# Nanobody mutations against a Galdieria cyclic pyranopterin monophosphate synthase

A phenylalanine on a helix, beside the edge of a β-sheet, is the landmark of this site on cyclic pyranopterin monophosphate synthase from Galdieria. All structures and binding outcomes here are computed, and none is measured.

Target sequence: MVDVSNKETTVRSATAEAKVFIGEEVYKKLLDSKHSDIIETAKGNLFAVAQIAGIQAAKRTSELIPLCHPLLLHHVDIQLSLDRGQHLIYIRSTVKTKAETGVEMEALTAVTASALTVYDMCKSWSKRICIQQIQLLRKSGGKSGLYEKDSFSASPPYKEDLS

Starting nanobody, numbered sequentially along the chain rather than by an antibody scheme: QVQLVESGGGLVQAGGSLRLSCAASRRSIDIAQSAWFRQAPGKEREFVAKINELIVRITYGDSVKGRFTISRDKGKNTVYLQMDSLKPEDTAVYYCAASKWSSLGYSADNFDYWGQGTQVTVSS

Folding the sequences together gives this model.
């Protein structure tokens, strides 16, 4: 556990991502809305439960990661996206606080719990589900300043249209 | 990429109705949620309504709940805002917004694509 007793309280944020391969079978099950409210409810419940799981996990990070300081979180946002072409679910977390240490581990823990929740809720449909990547995309605040992953895809896609 | 175009704005008397439309110019990415925001002169942008397709949820701002209805074309290229029982306080520029990301919040920061807005004016 790092000694932070001499550190300044600053605004800090972090963004992390998980990438979950679900495959075509699970993808089709999630999008099978052939006139059934049950299918739409199940799809909605999956993504909503995964979002809530990530928020809850962010708040409990010091309970799971033994050397992390307990932090009061000021904001936790969990976003999910479904990639139809690659049959992937992307999960992104953004965590914000005012504290003496960063929130990278809270952001990473959030997407990990969300990814595990997606896996658990879909596992009866496929044994090929795979959590492929969990990574930090960005952090800001504190003495070390801004970090962004080199391949962070915040770049405007309209420039790819110039050619 | 995705260009959003609002239509259906105009002048209407209090108690009247309008229906706004938001058309996407092309569907090159999967839209997870769409929303309406509004901004009156001298005021901050206000959340009006959101439809989240991934969690199958509709959310309304408190000031419009019960009077406005968000809906979509099943082809998923057009989102509507039916505005009933209009009041002078509803006068604003109405903006359509969209994102490929599903989120639980309704902050403007959750939306990547924005239209240019359509004026709605409600006279007394």
């Amino acid at each position: 556990m790092v000694d932070v007793s001499n550190k300044e309280t600053t605004v800090r944020s972090a963004t992390a991502e998980a990438k979950v391969f679900i495959g075509e079978e699970v993808y089709k099950k999630l999008l099978d809305s052939k006139h059934s409210d049950i299918i739409e409810t199940a799809k909605g419940n999956l993504f909503a439960v995964a979002q809530i799981a990530g928020i809850q996990a962010a708040k409990r990070t010091s309970e799971l990661i033994p050397l992390c300081h307990p932090l009061l979180l000021h904001h936790v946002d969990i976003q999910l996206s479904l990639d139809r072409g690659q049959h992937l679910i992307y999960i992104r977390s953004t965590v914000k606080t005012k504290a003496e240490t960063g929130v990278e581990m809270e952001a990473l823990t959030a997407v990990t719990a969300s990814a595990l929740t997606v896996y658990d809720m879909c596992k009866s449909w496929s044994k090929r589900i795979c959590i492929q990547q969990i990574q930090l995309l960005r952090k800001s605040g504190g003495k070390s300043g801004l970090y962004e992953k080199d391949s962070f895809s915040a770049s405007p896609p309209y420039k790819e249209d110039l050619s | 990429q995705v260009q959003l175009v609002e239509s259906g704005g105009g002048l209407v008397q209090a108690g009247g109705s309008l229906r706004l439309s938001c058309a996407a110019s092309r569907r090159s990415i999967d839209i997870a949620q769409s929303a309406w925001f509004r901004q009156a002169p001298g005021k901050e942008r206000e959340f009006v309504a959101k439809i989240n397709e991934l969690i199958v949820r509709i959310t309304y701002g408190d000031s419009v709940k019960g009077r406005f209805t968000i809906s979509r074309d099943k082809g998923k290229n057009t989102v509507y805002l039916q505005m009933d029982s209009l009041k002078p306080e509803d006068t604003a520029v109405y903006y359509c917004a969209a994102s490929k990301w599903s989120s639980l919040g309704y902050s403007a920061d959750n939306f990547d694509y924005w239209g240019q807005g359509t004026q709605v004016t409600v006279s007394s």

That phenylalanine is target F47, and binder L54 and I55 in CDR2 rest against it. In CDR3, W101 lies across the target's sheet, S102 pairs its backbone with target L80, and L104 meets target Q51. In CDR1, D30 forms a salt bridge with target R84. Each mutant is built from and compared with the incumbent, the best design so far.

## W101Q

The predicted binding call for W101Q is a large loss. Binder W101 covers target Q79, L80, S81, Y90 and R92, whereas the mutant cannot be placed reliably. Glutamine probably lacks the broad, flat surface needed to span these strands.

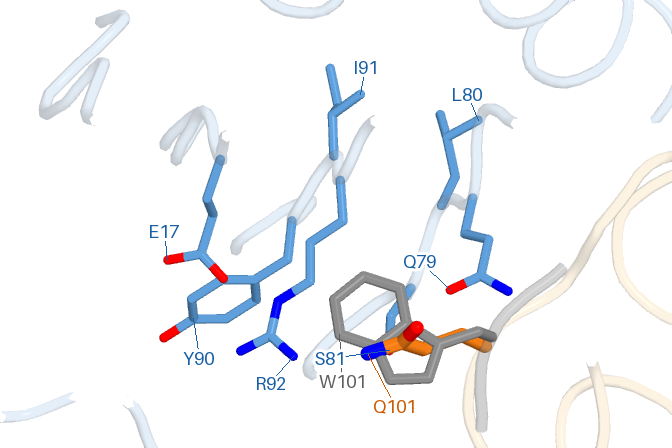
W101Q overlaid on the incumbent's pose near target Q79, S81, Y90 and R92, with the old side chain gray, the new one orange and target residues blue. The close-ups each come from a single predicted structure, whose polar contacts are dashed; the text counts only contacts that most of the models share.

## L54S/S103V/L104S

L54S/S103V/L104S seems to hurt predicted binding badly, and no dependable pose emerges. In the incumbent, binder L54 leans on target F47 and L104 on target Q51, while S103 only grazes the site. Trading both leucines for serines plausibly removes useful nonpolar surface, though the valine may also contribute.

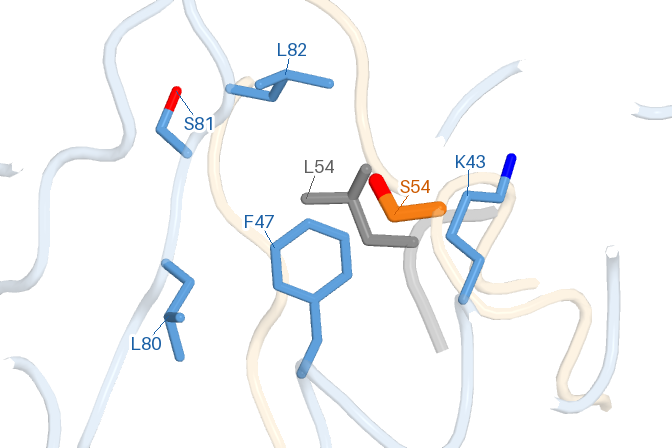
L54S overlaid on the incumbent's pose, with target F47, L80, S81 and L82.

## W101Y/S103Y

W101Y/S103Y is evaluated for binding, and the computed call is strongly unfavorable. The mutant finds no convincing placement. Tyrosine keeps binder position 101 aromatic but may cover the sheet less well than tryptophan. Alternatively, a ring at 103 may crowd target Q51 and D77, which serine merely brushes.

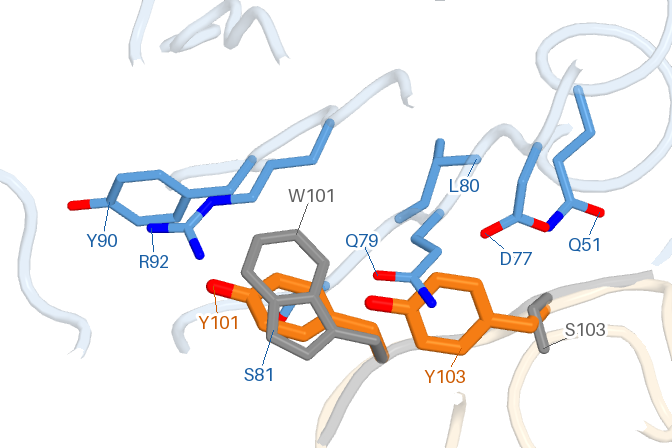
W101Y/S103Y overlaid on the incumbent's pose, with target Q51, D77, Q79, Y90 and R92.

## L54F/S102G/S103V

In simulations, L54F/S102G/S103V binds far less favorably than the incumbent. Its pose is too uncertain to supply contacts. Phenylalanine adds bulk beside target F47, glycine may loosen the backbone that pairs with target L80, and valine adds branching next door. Any of these could be responsible.

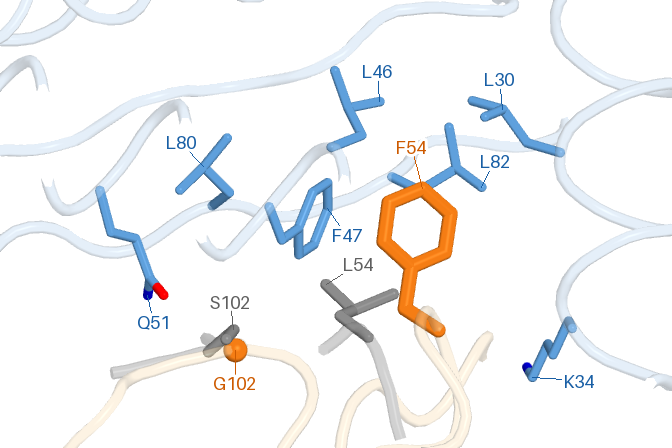
L54F and S102G with target F47, Q51, L80 and L82.

## I55L

The predicted binding call for I55L is a gain, and this mutant becomes the incumbent. Binder L55 touches target F47 and A48, just as isoleucine does. Nearby, binder L54 now reaches target S81 and V56 reaches target I38, although D30 loses its salt bridge to target R84 and S102 its backbone hydrogen bond to target Q51. Moving the branch away from the backbone may let CDR2 settle more snugly.

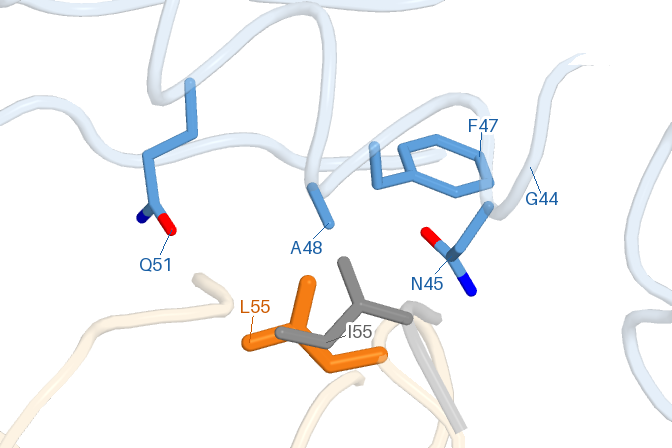
I55L with target N45, F47, A48 and Q51.

## S102A

S102A appears to hurt modelled binding severely. Binder A102 keeps the backbone pairing with target L80 and regains the bond to target Q51, but the pose shifts. Binder L54 and V56 leave target I38, and L54 loses its backbone hydrogen bond to target N45. The D30 salt bridge returns without rescuing the design. The serine hydroxyl may help shape CDR3, though the contacts do not show this directly.

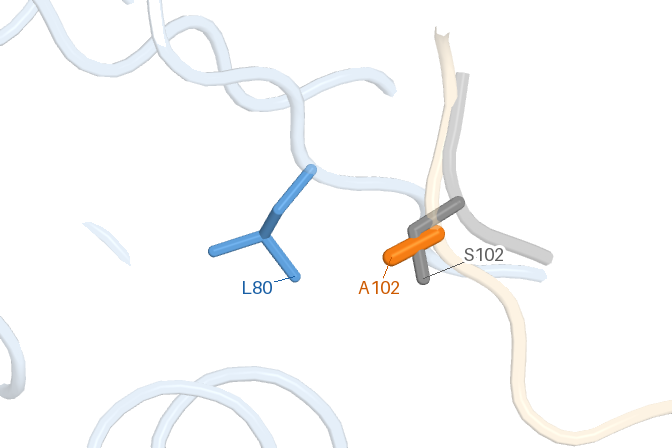
S102A beside target L80.

## K100R/L104F

On evaluation, the predicted call for K100R/L104F is favorable, and both mutations carry forward. Where binder L104 meets only target Q51, F104 also reaches target I52 and I55. Position 100 just skims target L80 and S81 as either residue, and binder K74 gains a hydrogen bond to the backbone of target S36. Wider coverage of the helix is a plausible cause, but neither mutation is tested alone.

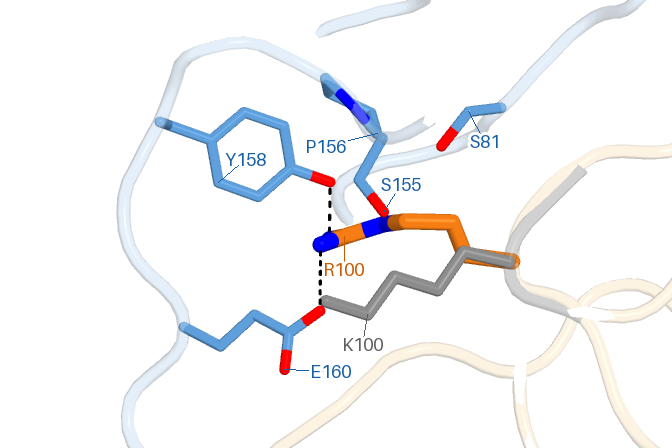
K100R with target S81, P156, Y158 and E160.

## L54F/L55Y/D112Y

The simulated L54F/L55Y/D112Y mutant binds much less favorably than the incumbent. Binder F54 keeps target F47 and L82 but gives up I38, S81 and the bond to N45, pairing instead with the backbone of G44. Binder Y55 exchanges target A48 for G44, and Y112 settles against target P156. The pose shifts, suggesting that adjacent rings are too bulky for the space the leucines occupy.

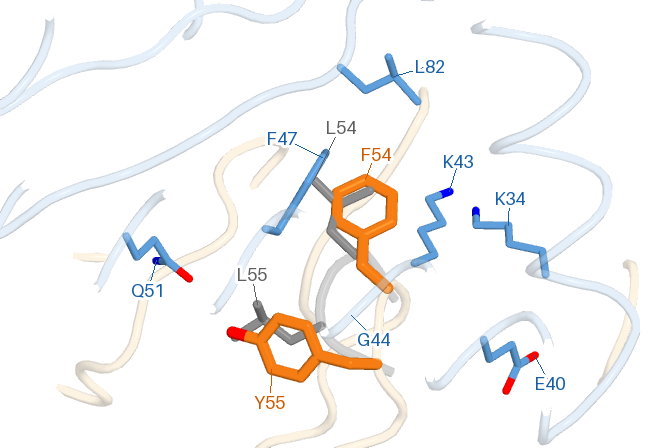
L54F and L55Y with target G44, F47, Q51 and L82.

## D30N/G105N/D112E

The computed binding call for D30N/G105N/D112E is a gain, making it the new incumbent. Binder D30 sits near the like charge of target D83. Neutral N30 removes that pairing, keeps the hydrogen bond to the backbone of target R84 and rests on target Y158. Binder N105 bonds to target D77, where glycine has no lasting contact, while E112 stays peripheral.

Binder I29 also engages target R84, and R100 bonds to the backbone of target Y158. Charge relief and new hydrogen bonds may both help.

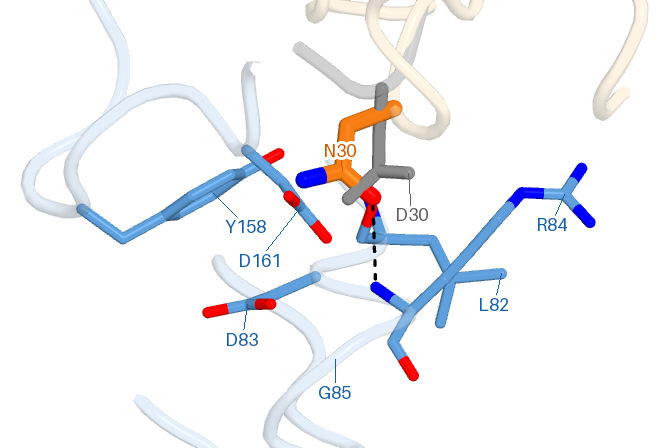
D30N with target D83, R84 and Y158.

## R27H/N30G

R27H/N30G seems to hurt predicted binding. Binder position 27 hardly touches the target either way, but G30 loses the bond to target R84 and most of its contact with Y158. Binder I29 also lets go of target R84, and R100 loses its bond to target Y158. The asparagine may therefore organize its neighborhood.

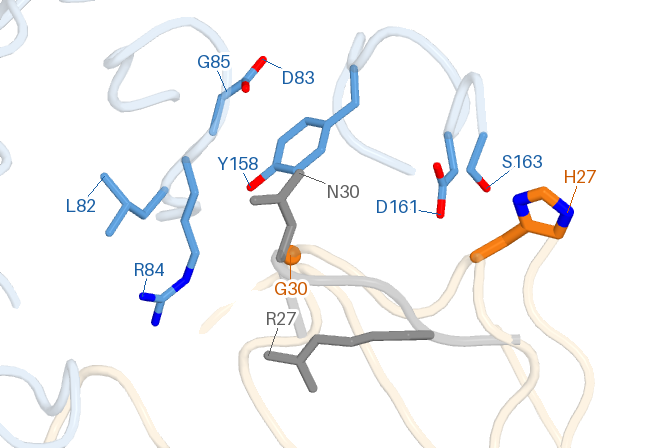
N30G and R27H with target R84, Y158 and D161.

## L55A/W101Y

L55A/W101Y is assessed for binding, and the prediction is strongly unfavorable. No trustworthy pose results. Alanine shortens the side chain facing target F47 and A48. Tyrosine replaces an indole that now also contacts target S155 and P156 and bonds to the backbone of A154. Both mutants containing W101Y fare badly, though neither isolates it.

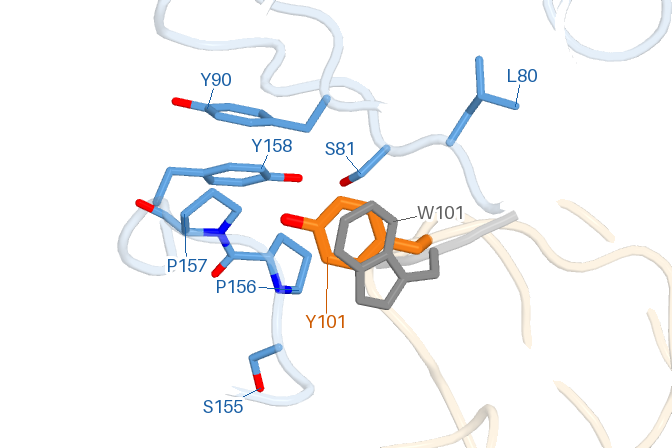
W101Y overlaid on the incumbent's pose, with target S81, Y90, S155 and P156.

## I29Q/L55Y

In the modelled complex, I29Q/L55Y binds less favorably than the incumbent. Binder Q29 holds on to target R84 and pairs backbones with target D161. Binder Y55 keeps target F47 and A48, adding N45 and a hydrogen bond to Q51. However, neighboring L54 loses target I38, L82 and its bond to N45, so the tyrosine may gain its contacts at that leucine's expense.

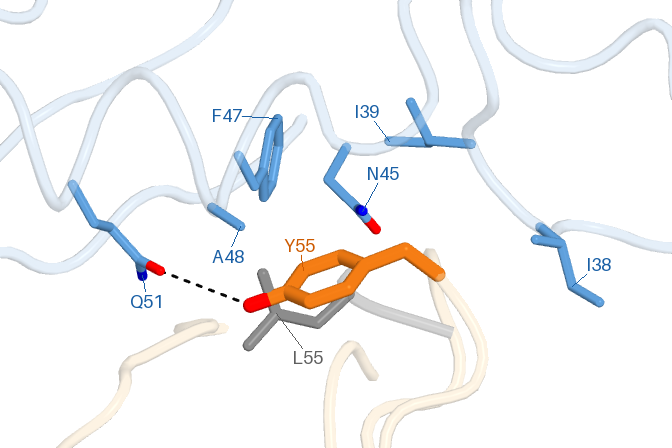
L55Y with target I38, N45, F47, A48 and Q51.

## F104P/E112Q

The predicted call for F104P/E112Q is a loss of binding. Binder F104 lies against target Q51, which proline only grazes. Binder Q112 remains at the fringe, and R100 loses its bond to target Y158. Removing the ring and constraining the loop is the likelier cause, although the lost charge could matter.

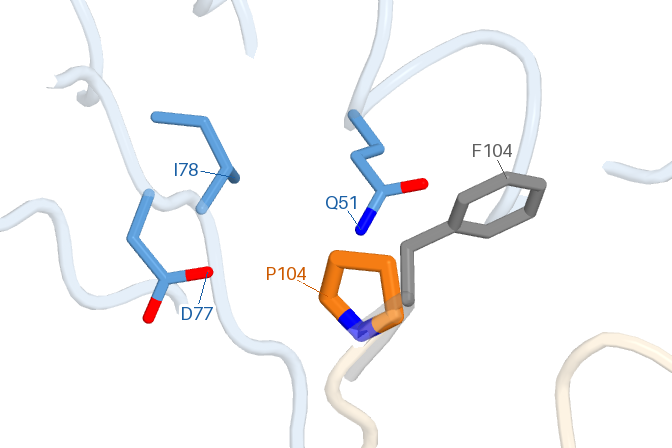
F104P with target Q51, D77 and I78.

## R100Y/F104K

R100Y/F104K looks very damaging to computed binding, and the complex has no reliable arrangement. In the incumbent, binder R100 runs along target P156, Y158 and E160, while F104 covers target Q51. Tyrosine may fit the acidic tail poorly, and lysine offers the helix a charge in place of a flat face.

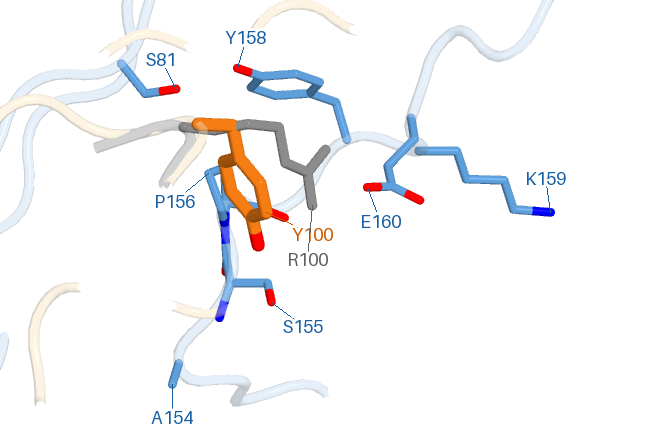
R100Y overlaid on the incumbent's pose, with target S81, P156, Y158 and E160.

## R27K/I29D

Evaluated for binding, R27K/I29D is predicted to be about neutral, so the incumbent stays. Binder D29 keeps the backbone hydrogen bond to target R84 but loses isoleucine's packing against R84 and D161. Binder K27 makes no persistent contact, and R100 swaps its bond to target Y158 for a salt bridge with target D161. Either the packing at 29 matters little or the new contacts offset its loss.

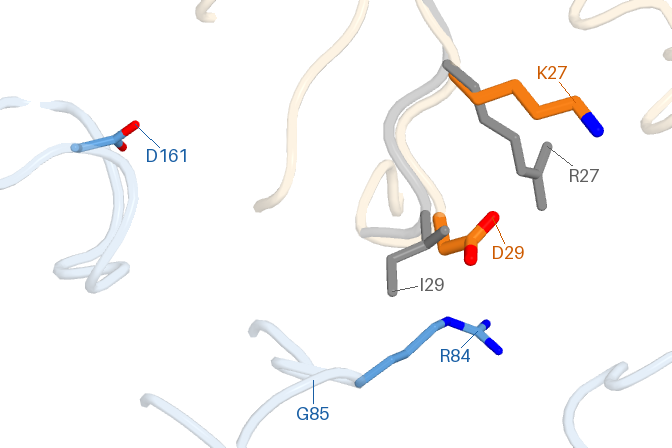
I29D and R27K with target R84, G85 and D161.

## R100K/S102G/F104Y

In simulations, R100K/S102G/F104Y binds far less favorably than the incumbent. Binder K100 loses the hydrogen bond to target Y158 but forms a salt bridge with target E160. Binder G102 still pairs with target L80, and Y104 still meets target Q51. These modest changes do not explain so large a drop, though S102A points to the missing serine as a suspect.

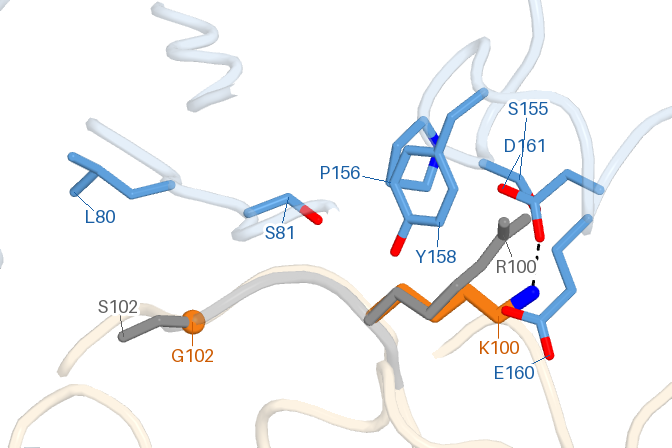
R100K and S102G with target L80, S81, Y158 and E160.

## The final design and what the target favors

The best design carries D30N/I55L/K100R/L104F/G105N/D112E. It is predicted to bind far better than the starting nanobody, and its interface is modelled with confidence.

Final sequence: QVQLVESGGGLVQAGGSLRLSCAASRRSINIAQSAWFRQAPGKEREFVAKINELLVRITYGDSVKGRFTISRDKGKNTVYLQMDSLKPEDTAVYYCAASRWSSFNYSADNFEYWGQGTQVTVSS

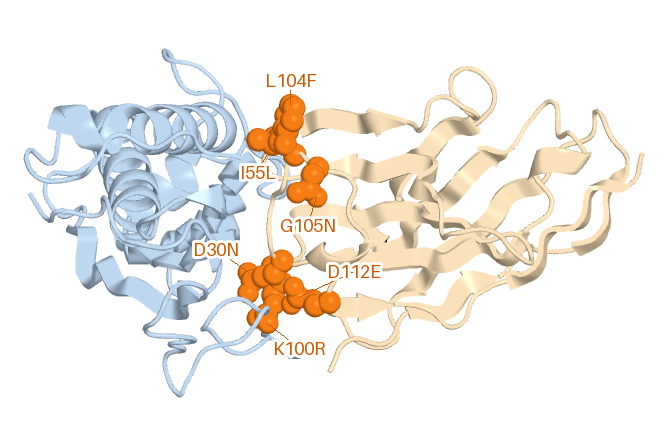
The final complex, with the target pale blue, the binder pale orange and side chains that differ from the start as orange spheres.

The predictions favor a CDR3 with tryptophan at 101, spread over target Q79, S81, Y90 and R92, and serine at 102, paired with the backbone of target L80. In CDR2 they favor leucines at 54 and 55 around target F47, with L54 and V56 reaching target I38. The preferences at binder 55, 101 and 102 have the firmest support, since each is tested alone.

Combined mutations suggest the rest: arginine at 100 along the target's tail, phenylalanine at 104 against target Q51, a neutral amide at 30 near target D83 and R84, and asparagine at 105 for target D77. Binder positions 27 and 29 appear more tolerant.

The predictions argue against replacing W101 or S102, shrinking the CDR2 leucines or making them aromatic, and putting glycine at 30 or proline or lysine at 104. They also disfavor extra polar contacts that come with pulling binder L54 away from target I38 and N45.